Engineer: The target is a bacterial HicB-like antitoxin domain protein, and the binder is a nanobody, numbered sequentially along its chain.

Target sequence: MVKKIDRNILNYRVIIEKERYENGKIVYSASCPTLGVFDYGDSIEKALKGIKQGIEGVIEFLTEQGKEIPVDYPEESIVTFTQIRVPEKTARLAVA

Starting nanobody: EVQLVESGGGLVQAGGSLRLSCVASGITFGLFTLAWYRQPPGNERDWVATIIVVRTNYADSVKGRFTVSRDNAKNTLYLQMNSLEPEDTATYYCWDGERKIWGQGTLVTVSS

Structure prediction before any mutation:
Amino acid sequence: MVKKIDRNILNYRVIIEKERYENGKIVYSASCPTLGVFDYGDSIEKALKGIKQGIEGVIEFLTEQGKEIPVDYPEESIVTFTQIRVPEKTARLAVA
Amino acid sequence: EVQLVESGGGLVQAGGSLRLSCVASGITFGLFTLAWYRQPPGNERDWVATIIVVRTNYADSVKGRFTVSRDNAKNTLYLQMNSLEPEDTATYYCWDGERKIWGQGTLVTVSS
């Protein structure tokens, strides 16, 4: 049986990254690749709140314009990390 | 030529206000994320505020004092800064997230 899209609940992947400044300040970035938007917060919770509110604004705008709304389908994708073994002299790594 | 140009910076006394503008020329601002950053002397750029369409978000250090807005007809992004403190001293930059371009910056100096 093919699952139907619940048009009242839309899914978007959000990528959160911790950004540490030289003075010790931490800011979290939140990005939504599907809509091409991003926001920030001084905590993960605030970054998530900001990006969710931003996504809501984009959906409202696209709806008013009569445009198709891009969405994610969580069951059709996997986000993961993969490990690559490199030769000893192959790369210079960025230092955090 | 395509560029973002910030203006409105200057010297202001603590407790004062300034309004920064960022005008895009050669392009139209993107509709989604636009942002203000600032770079204090000797430090890296620090996020200040974002606007996504009409939804706004602020760093805790400026919330309640700063307001970001946009005027699409004038292709302009604004930052209203009230109750300025010496710690707000920085070069302020605008960022267009869709076009992935920075402005040239405008210096704000807040004296005690």

Where do they meet?

Analyst: The site spans the target's V37 to G41 strand, the neighboring helix from K46 to L62, and a patch around Y21 and K25. The nanobody covers it with its CDR loops and framework. All structures and binding changes here are computed predictions, unconfirmed by measurement.

Engineer: The first trial is N57R, in CDR2. How does it compare with the starting design, our reference?

Analyst: Predicted affinity falls sharply. The binder's N57 hydrogen-bonds to the target's D39 and the backbone of Y40, while the variant has no reliable pose. Arginine complements aspartate in charge but is probably too long to reproduce those bonds.

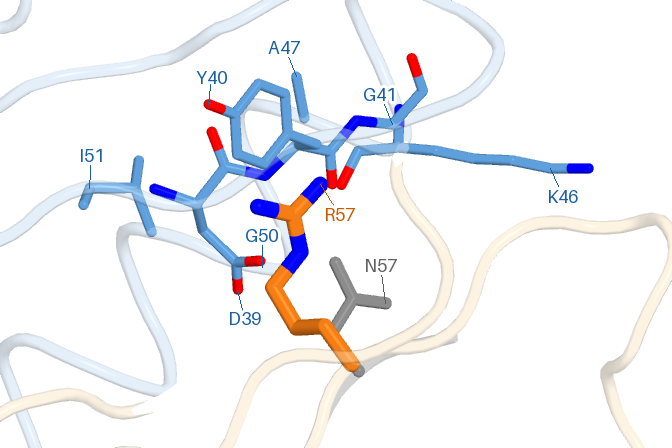
N57R overlaid on the reference pose near target D39 and Y40, with the old side chain gray, the new one orange and target residues blue. Here and below, any dashes link polar atoms that lie close in one sampled model; the description keeps to bonds found in a majority of the models.

Engineer: What about L31Q+I52R, in CDR1 and CDR2?

Analyst: The pair is computed to be very unfavorable. The binder's L31 rests on the target's F61, and its I52 lies against V37, D39 and G54. No dependable pose remains. Polar replacements may suit these largely nonpolar contacts poorly, though their effects can't be separated.

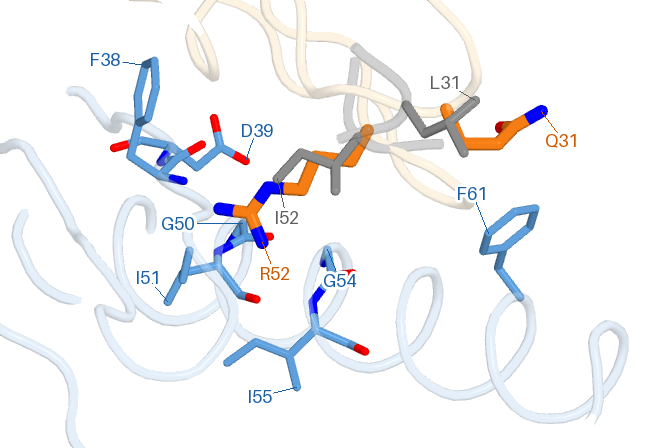
L31Q+I52R overlaid on the reference pose near target D39, G54 and F61.

Engineer: And V53L, in CDR2?

Analyst: Predicted affinity falls steeply. Valine sits against V58 and F61 on the target's helix, and with leucine the placement becomes uncertain. Both are hydrophobic, so shape seems to matter here.

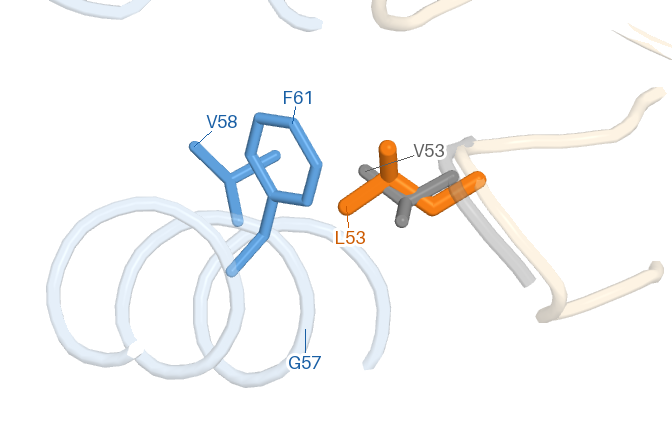
V53L beside target G57, V58 and F61.

Engineer: How does L31M+V54K+R55E fare?

Analyst: Predicted affinity rises, and this becomes the reference. The binder's flexible M31 reaches the target's V58 and L62 as well as F61. Position 54, previously without a steady contact, now forms a salt bridge from lysine to the target's E60. E55 still touches Q53 and G54 but gives up arginine's backbone hydrogen bond and its salt bridges to E56 and E60. The binder's F32 also shifts from V37 and V58 to G36. Broader nonpolar contact and the relocated positive charge may outweigh the losses, but no single change can be credited.

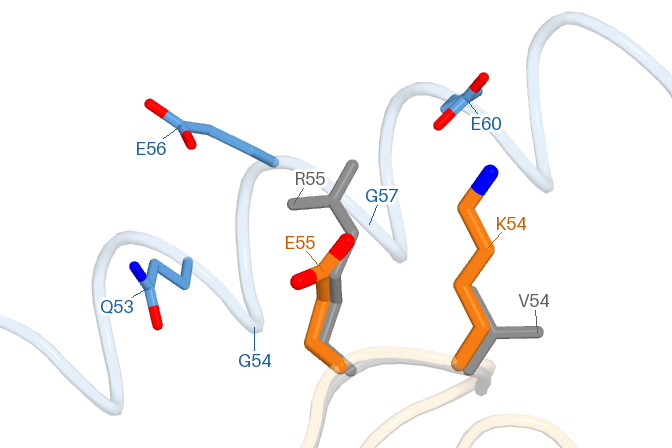
V54K and R55E near target Q53, G54, E56 and E60.

Engineer: What does I52A do?

Analyst: It is computed to be strongly unfavorable, and no convincing pose emerges. Isoleucine spans the target's strand at V37 and helix at G54. Alanine probably leaves that space unfilled.

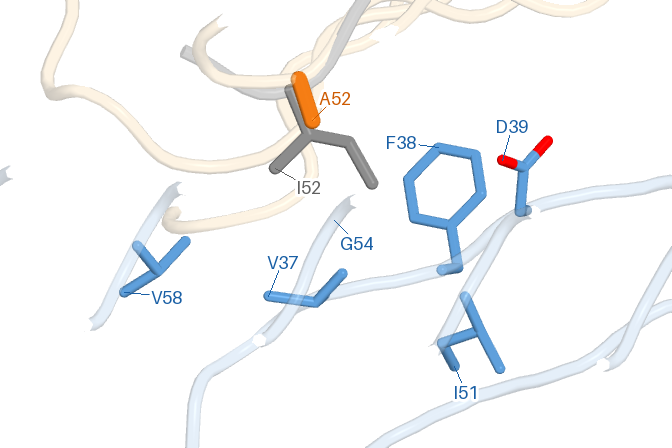
I52A near target V37, D39 and G54.

Engineer: And I52L+V53L+E55Q, all in CDR2?

Analyst: Predicted affinity falls a long way. The pose is uncertain, so the old contacts along the target's helix, from Q53 to F61, can't be confirmed. V53L was already costly alone, so this says little about the other changes.

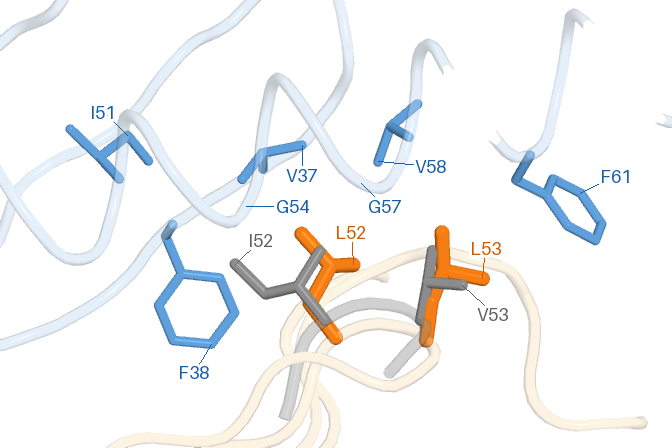
I52L and V53L near target V37, G54, V58 and F61.

Engineer: What happens with M31I+I52N+V53Y?

Analyst: There is a large fall in predicted affinity. The binder's I31 loses the target's L62. N52 gains a hydrogen bond to the F38 backbone but leaves V37 and D39, while Y53 bonds to E64 and leaves V58. The new polar bonds apparently don't repay the lost packing.

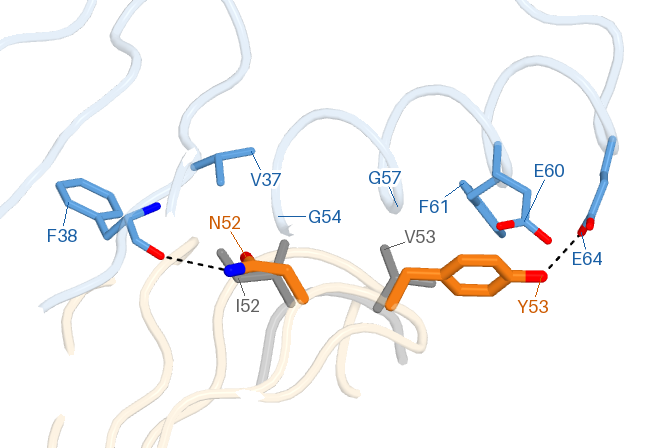
I52N and V53Y near target F38, G54, F61 and E64.

Engineer: How about K54R+N57D+W95F, which extends to CDR3?

Analyst: That set is computed to be highly unfavorable, with no trustworthy pose. In the reference, these residues meet the target's E60, D39 and F38 respectively. Aspartate at 57 could repel D39, although the other changes may contribute.

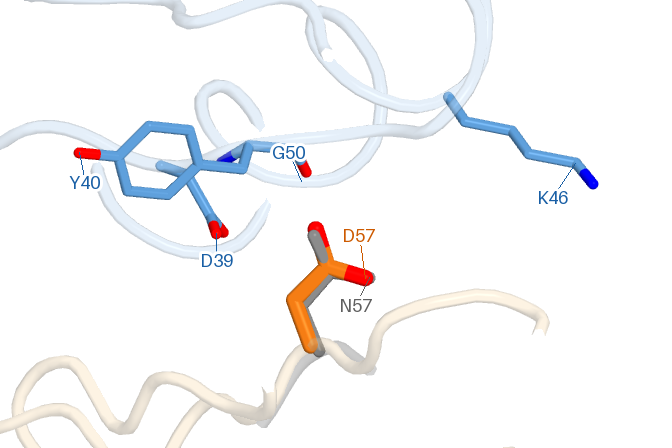
N57D overlaid on the reference pose near target D39 and Y40.

Engineer: And T56F, in CDR2?

Analyst: Predicted affinity falls. Threonine only grazes the target's Q53, and phenylalanine finds no steady partner. Elsewhere, the binder's M31, F32 and E44 lose contact with L62, G36 and Y21 respectively, suggesting that the ring disturbs the fit indirectly.

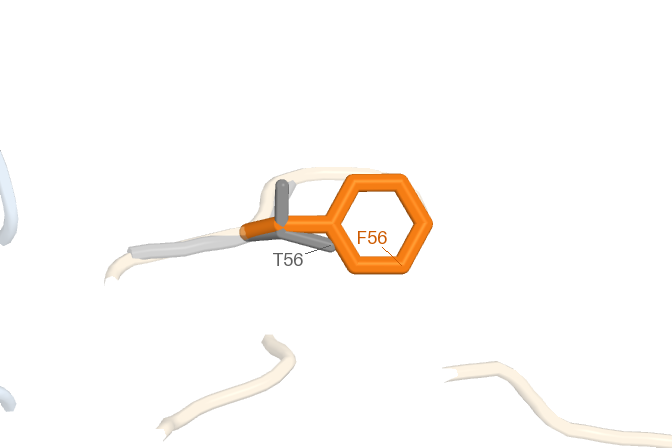
T56F, with no target residue near enough to be drawn.

Engineer: What about V53K+G97A?

Analyst: Predicted affinity falls heavily, and the binder's position is unresolved. Lysine would bring a charge to the valine's nonpolar seat on target G57, V58 and F61. The binder's G97, in CDR3, only brushes F38, and alanine's share is unknown.

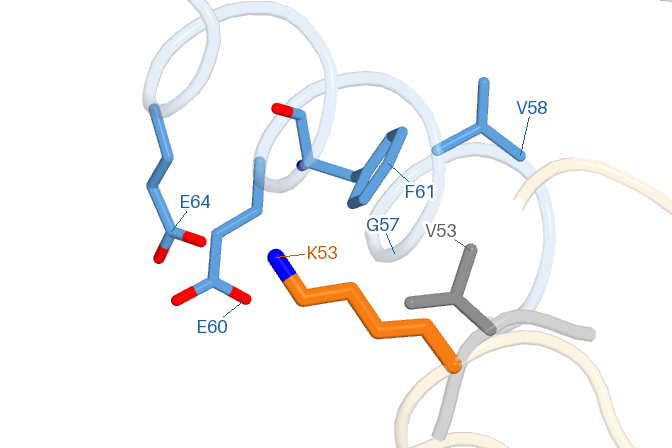
V53K overlaid on the reference pose near target G57, V58 and F61.

Engineer: How does T50I+N57G+G97A compare?

Analyst: It is computed to be far less favorable, without a settled pose. The binder's T50 and N57, both in CDR2, hydrogen-bond to the target's D39. Neither replacement has a side chain able to do that, which could leave the carboxylate covered without partners.

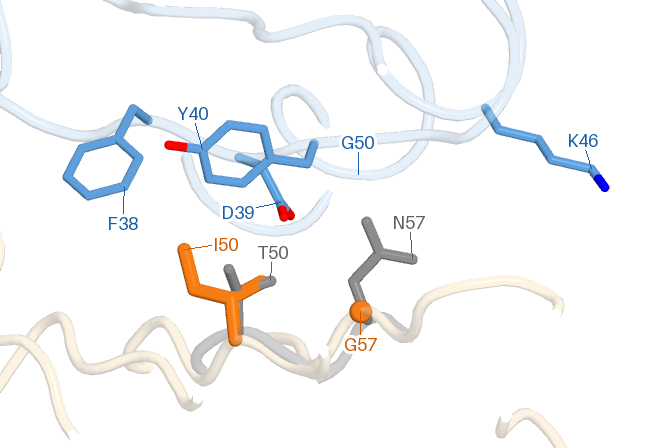
T50I and N57G overlaid on the reference pose near target D39 and Y40.

Engineer: And T33I, in CDR1?

Analyst: The fall in predicted affinity is large. Threonine lies against the target's F38 and hydrogen-bonds to its backbone, whereas isoleucine yields no reliable pose. It keeps the branching but is bulkier and lacks the hydroxyl, and either difference could matter.

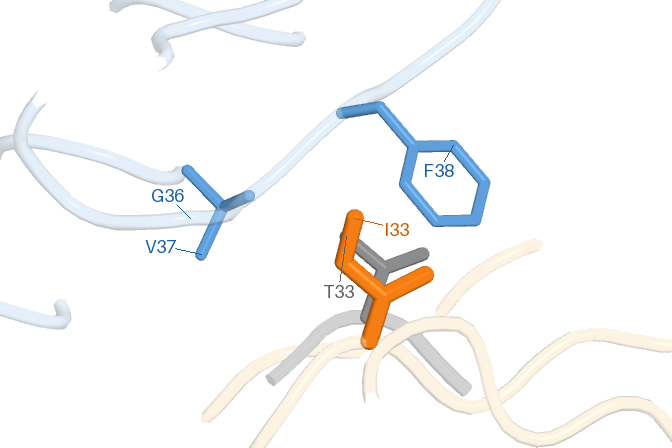
T33I overlaid on the reference pose near target V37 and F38.

Engineer: What comes of T50I+V53F+N57G?

Analyst: The combination is computed to be very unfavorable, and its placement is uncertain. It again removes both side-chain partners of the target's D39, and a phenyl ring may crowd V58 and F61 where valine fitted.

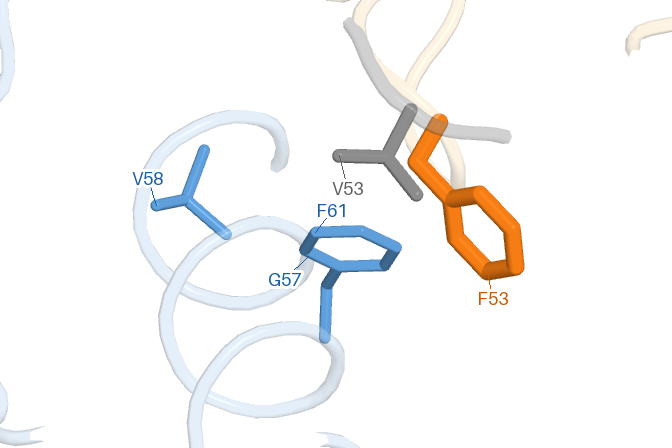
V53F overlaid on the reference pose near target G57, V58 and F61.

Engineer: How about F29L+F32Y, both in CDR1?

Analyst: Predicted affinity rises, making this the reference. Position 29 has no steady target contact before or after. The binder's F32 touched only G36, whereas Y32 meets the target's V37, V58 and F61, although M31 loses L62. Better coverage of that hydrophobic patch is a plausible cause, but F29L could help by reshaping the loop.

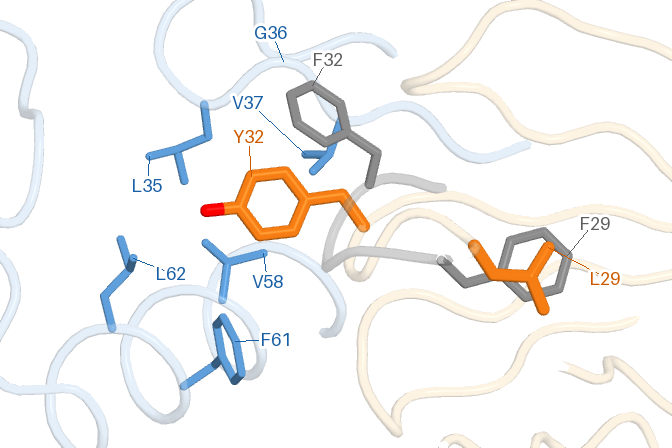
F29L+F32Y near target G36, V37, V58 and F61.

Engineer: And T33N+V53I?

Analyst: Predicted affinity falls sharply. The binder's N33 keeps the hydrogen bond to the target's F38 backbone and adds contact with V37. I53 keeps V58 and F61 but loses G57. These small differences don't explain so large a drop.

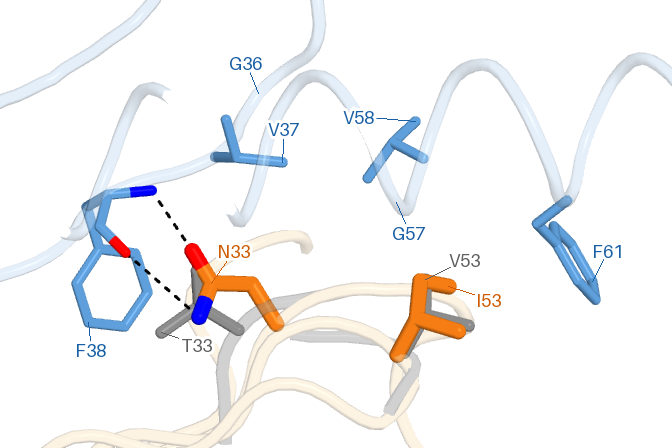
T33N+V53I near target V37, F38, V58 and F61.

Engineer: What does W95M do, in CDR3?

Analyst: It is computed to be favorable and becomes the reference. Tryptophan and methionine both lie against the target's F38, so the contacts don't reveal why. A slimmer, flexible side chain may settle against the ring more easily.

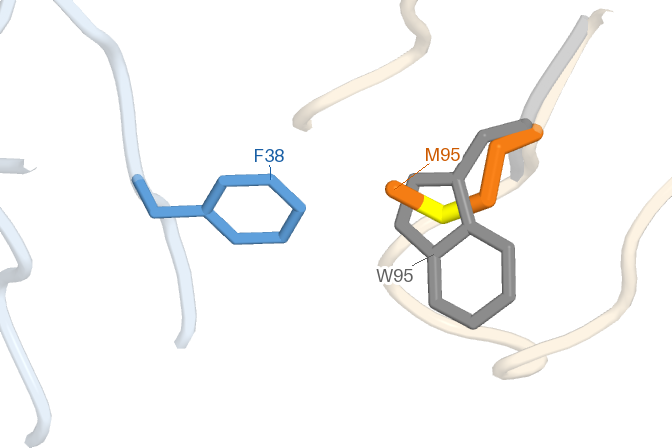
W95M beside target F38.

Engineer: What about T50K+E55T?

Analyst: Predicted affinity falls steeply, and no dependable pose is found. Lysine could pair with the target's D39 in principle, but may not fit where the short threonine bonds to it. The effect of replacing E55, beside the target's Q53 and G54, isn't isolated.

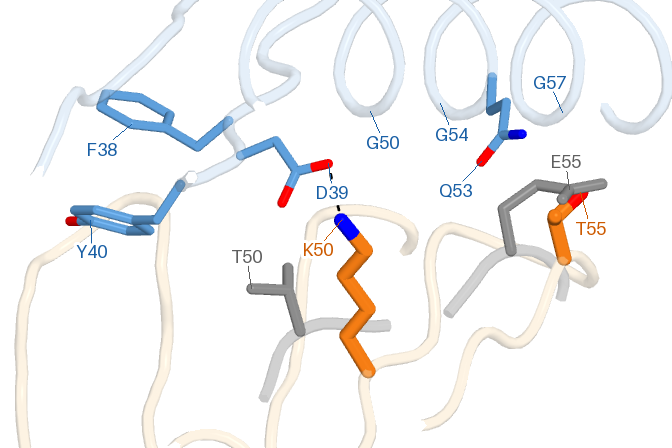
T50K+E55T overlaid on the reference pose near target D39, Q53 and G54.

Engineer: And T50S+N57S+G97N?

Analyst: That is computed to be strongly unfavorable, with the pose again unresolved. Serines can donate hydrogen bonds, but may lack the packing and reach of the original residues at the target's D39 and Y40. Asparagine at 97 might also crowd F38.

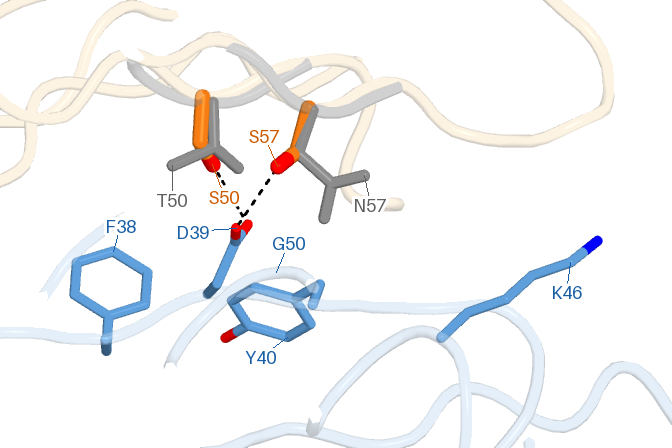
T50S and N57S overlaid on the reference pose near target D39 and Y40.

Engineer: Which design is best overall?

Analyst: The one carrying F29L+L31M+F32Y+V54K+R55E+W95M. Its predicted affinity is far above the start, and its interface is modelled with confidence.

Final nanobody: EVQLVESGGGLVQAGGSLRLSCVASGITLGMYTLAWYRQPPGNERDWVATIIVKETNYADSVKGRFTVSRDNAKNTLYLQMNSLEPEDTATYYCMDGERKIWGQGTLVTVSS

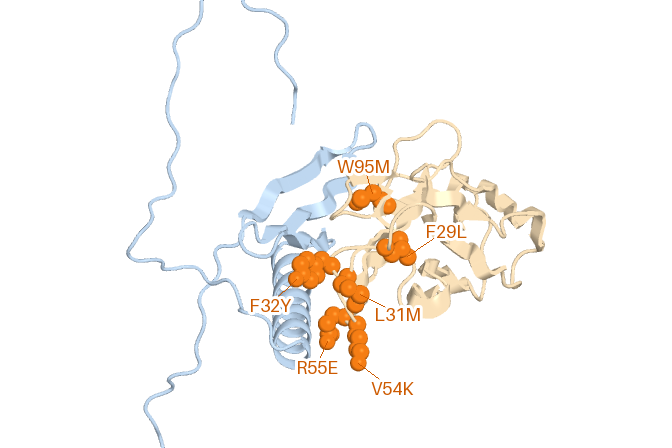
The final complex, with the target pale blue, the binder pale orange and the changed side chains as orange spheres.

Engineer: What does this target want from a binder?

Analyst: The predictions favor compact polar partners for its strand: the binder's T33 at the F38 backbone, and T50 and N57 at D39. Toward its helix they favor closely fitted hydrophobic side chains, I52 and V53. Every variant altering one of these five has much lower predicted affinity, though T50 is never changed alone.

Around that core, they favor the binder's M31 on F61, Y32 on V37 and V58, and M95 on F38. K54 and E55 arrive together with M31, and the lysine's salt bridge is absent from the final model, so their value is less certain. The binder's framework supplies untested contacts: Y37 and W47 on the target's Y40, E44 on Y21 and E22, and salt bridges from D46 to K25 and D60 to K46.

The predictions argue against long or charged side chains facing D39, stripping away its hydrogen-bond partners, shrinking position 52, enlarging 53, or placing a bulky ring at 56.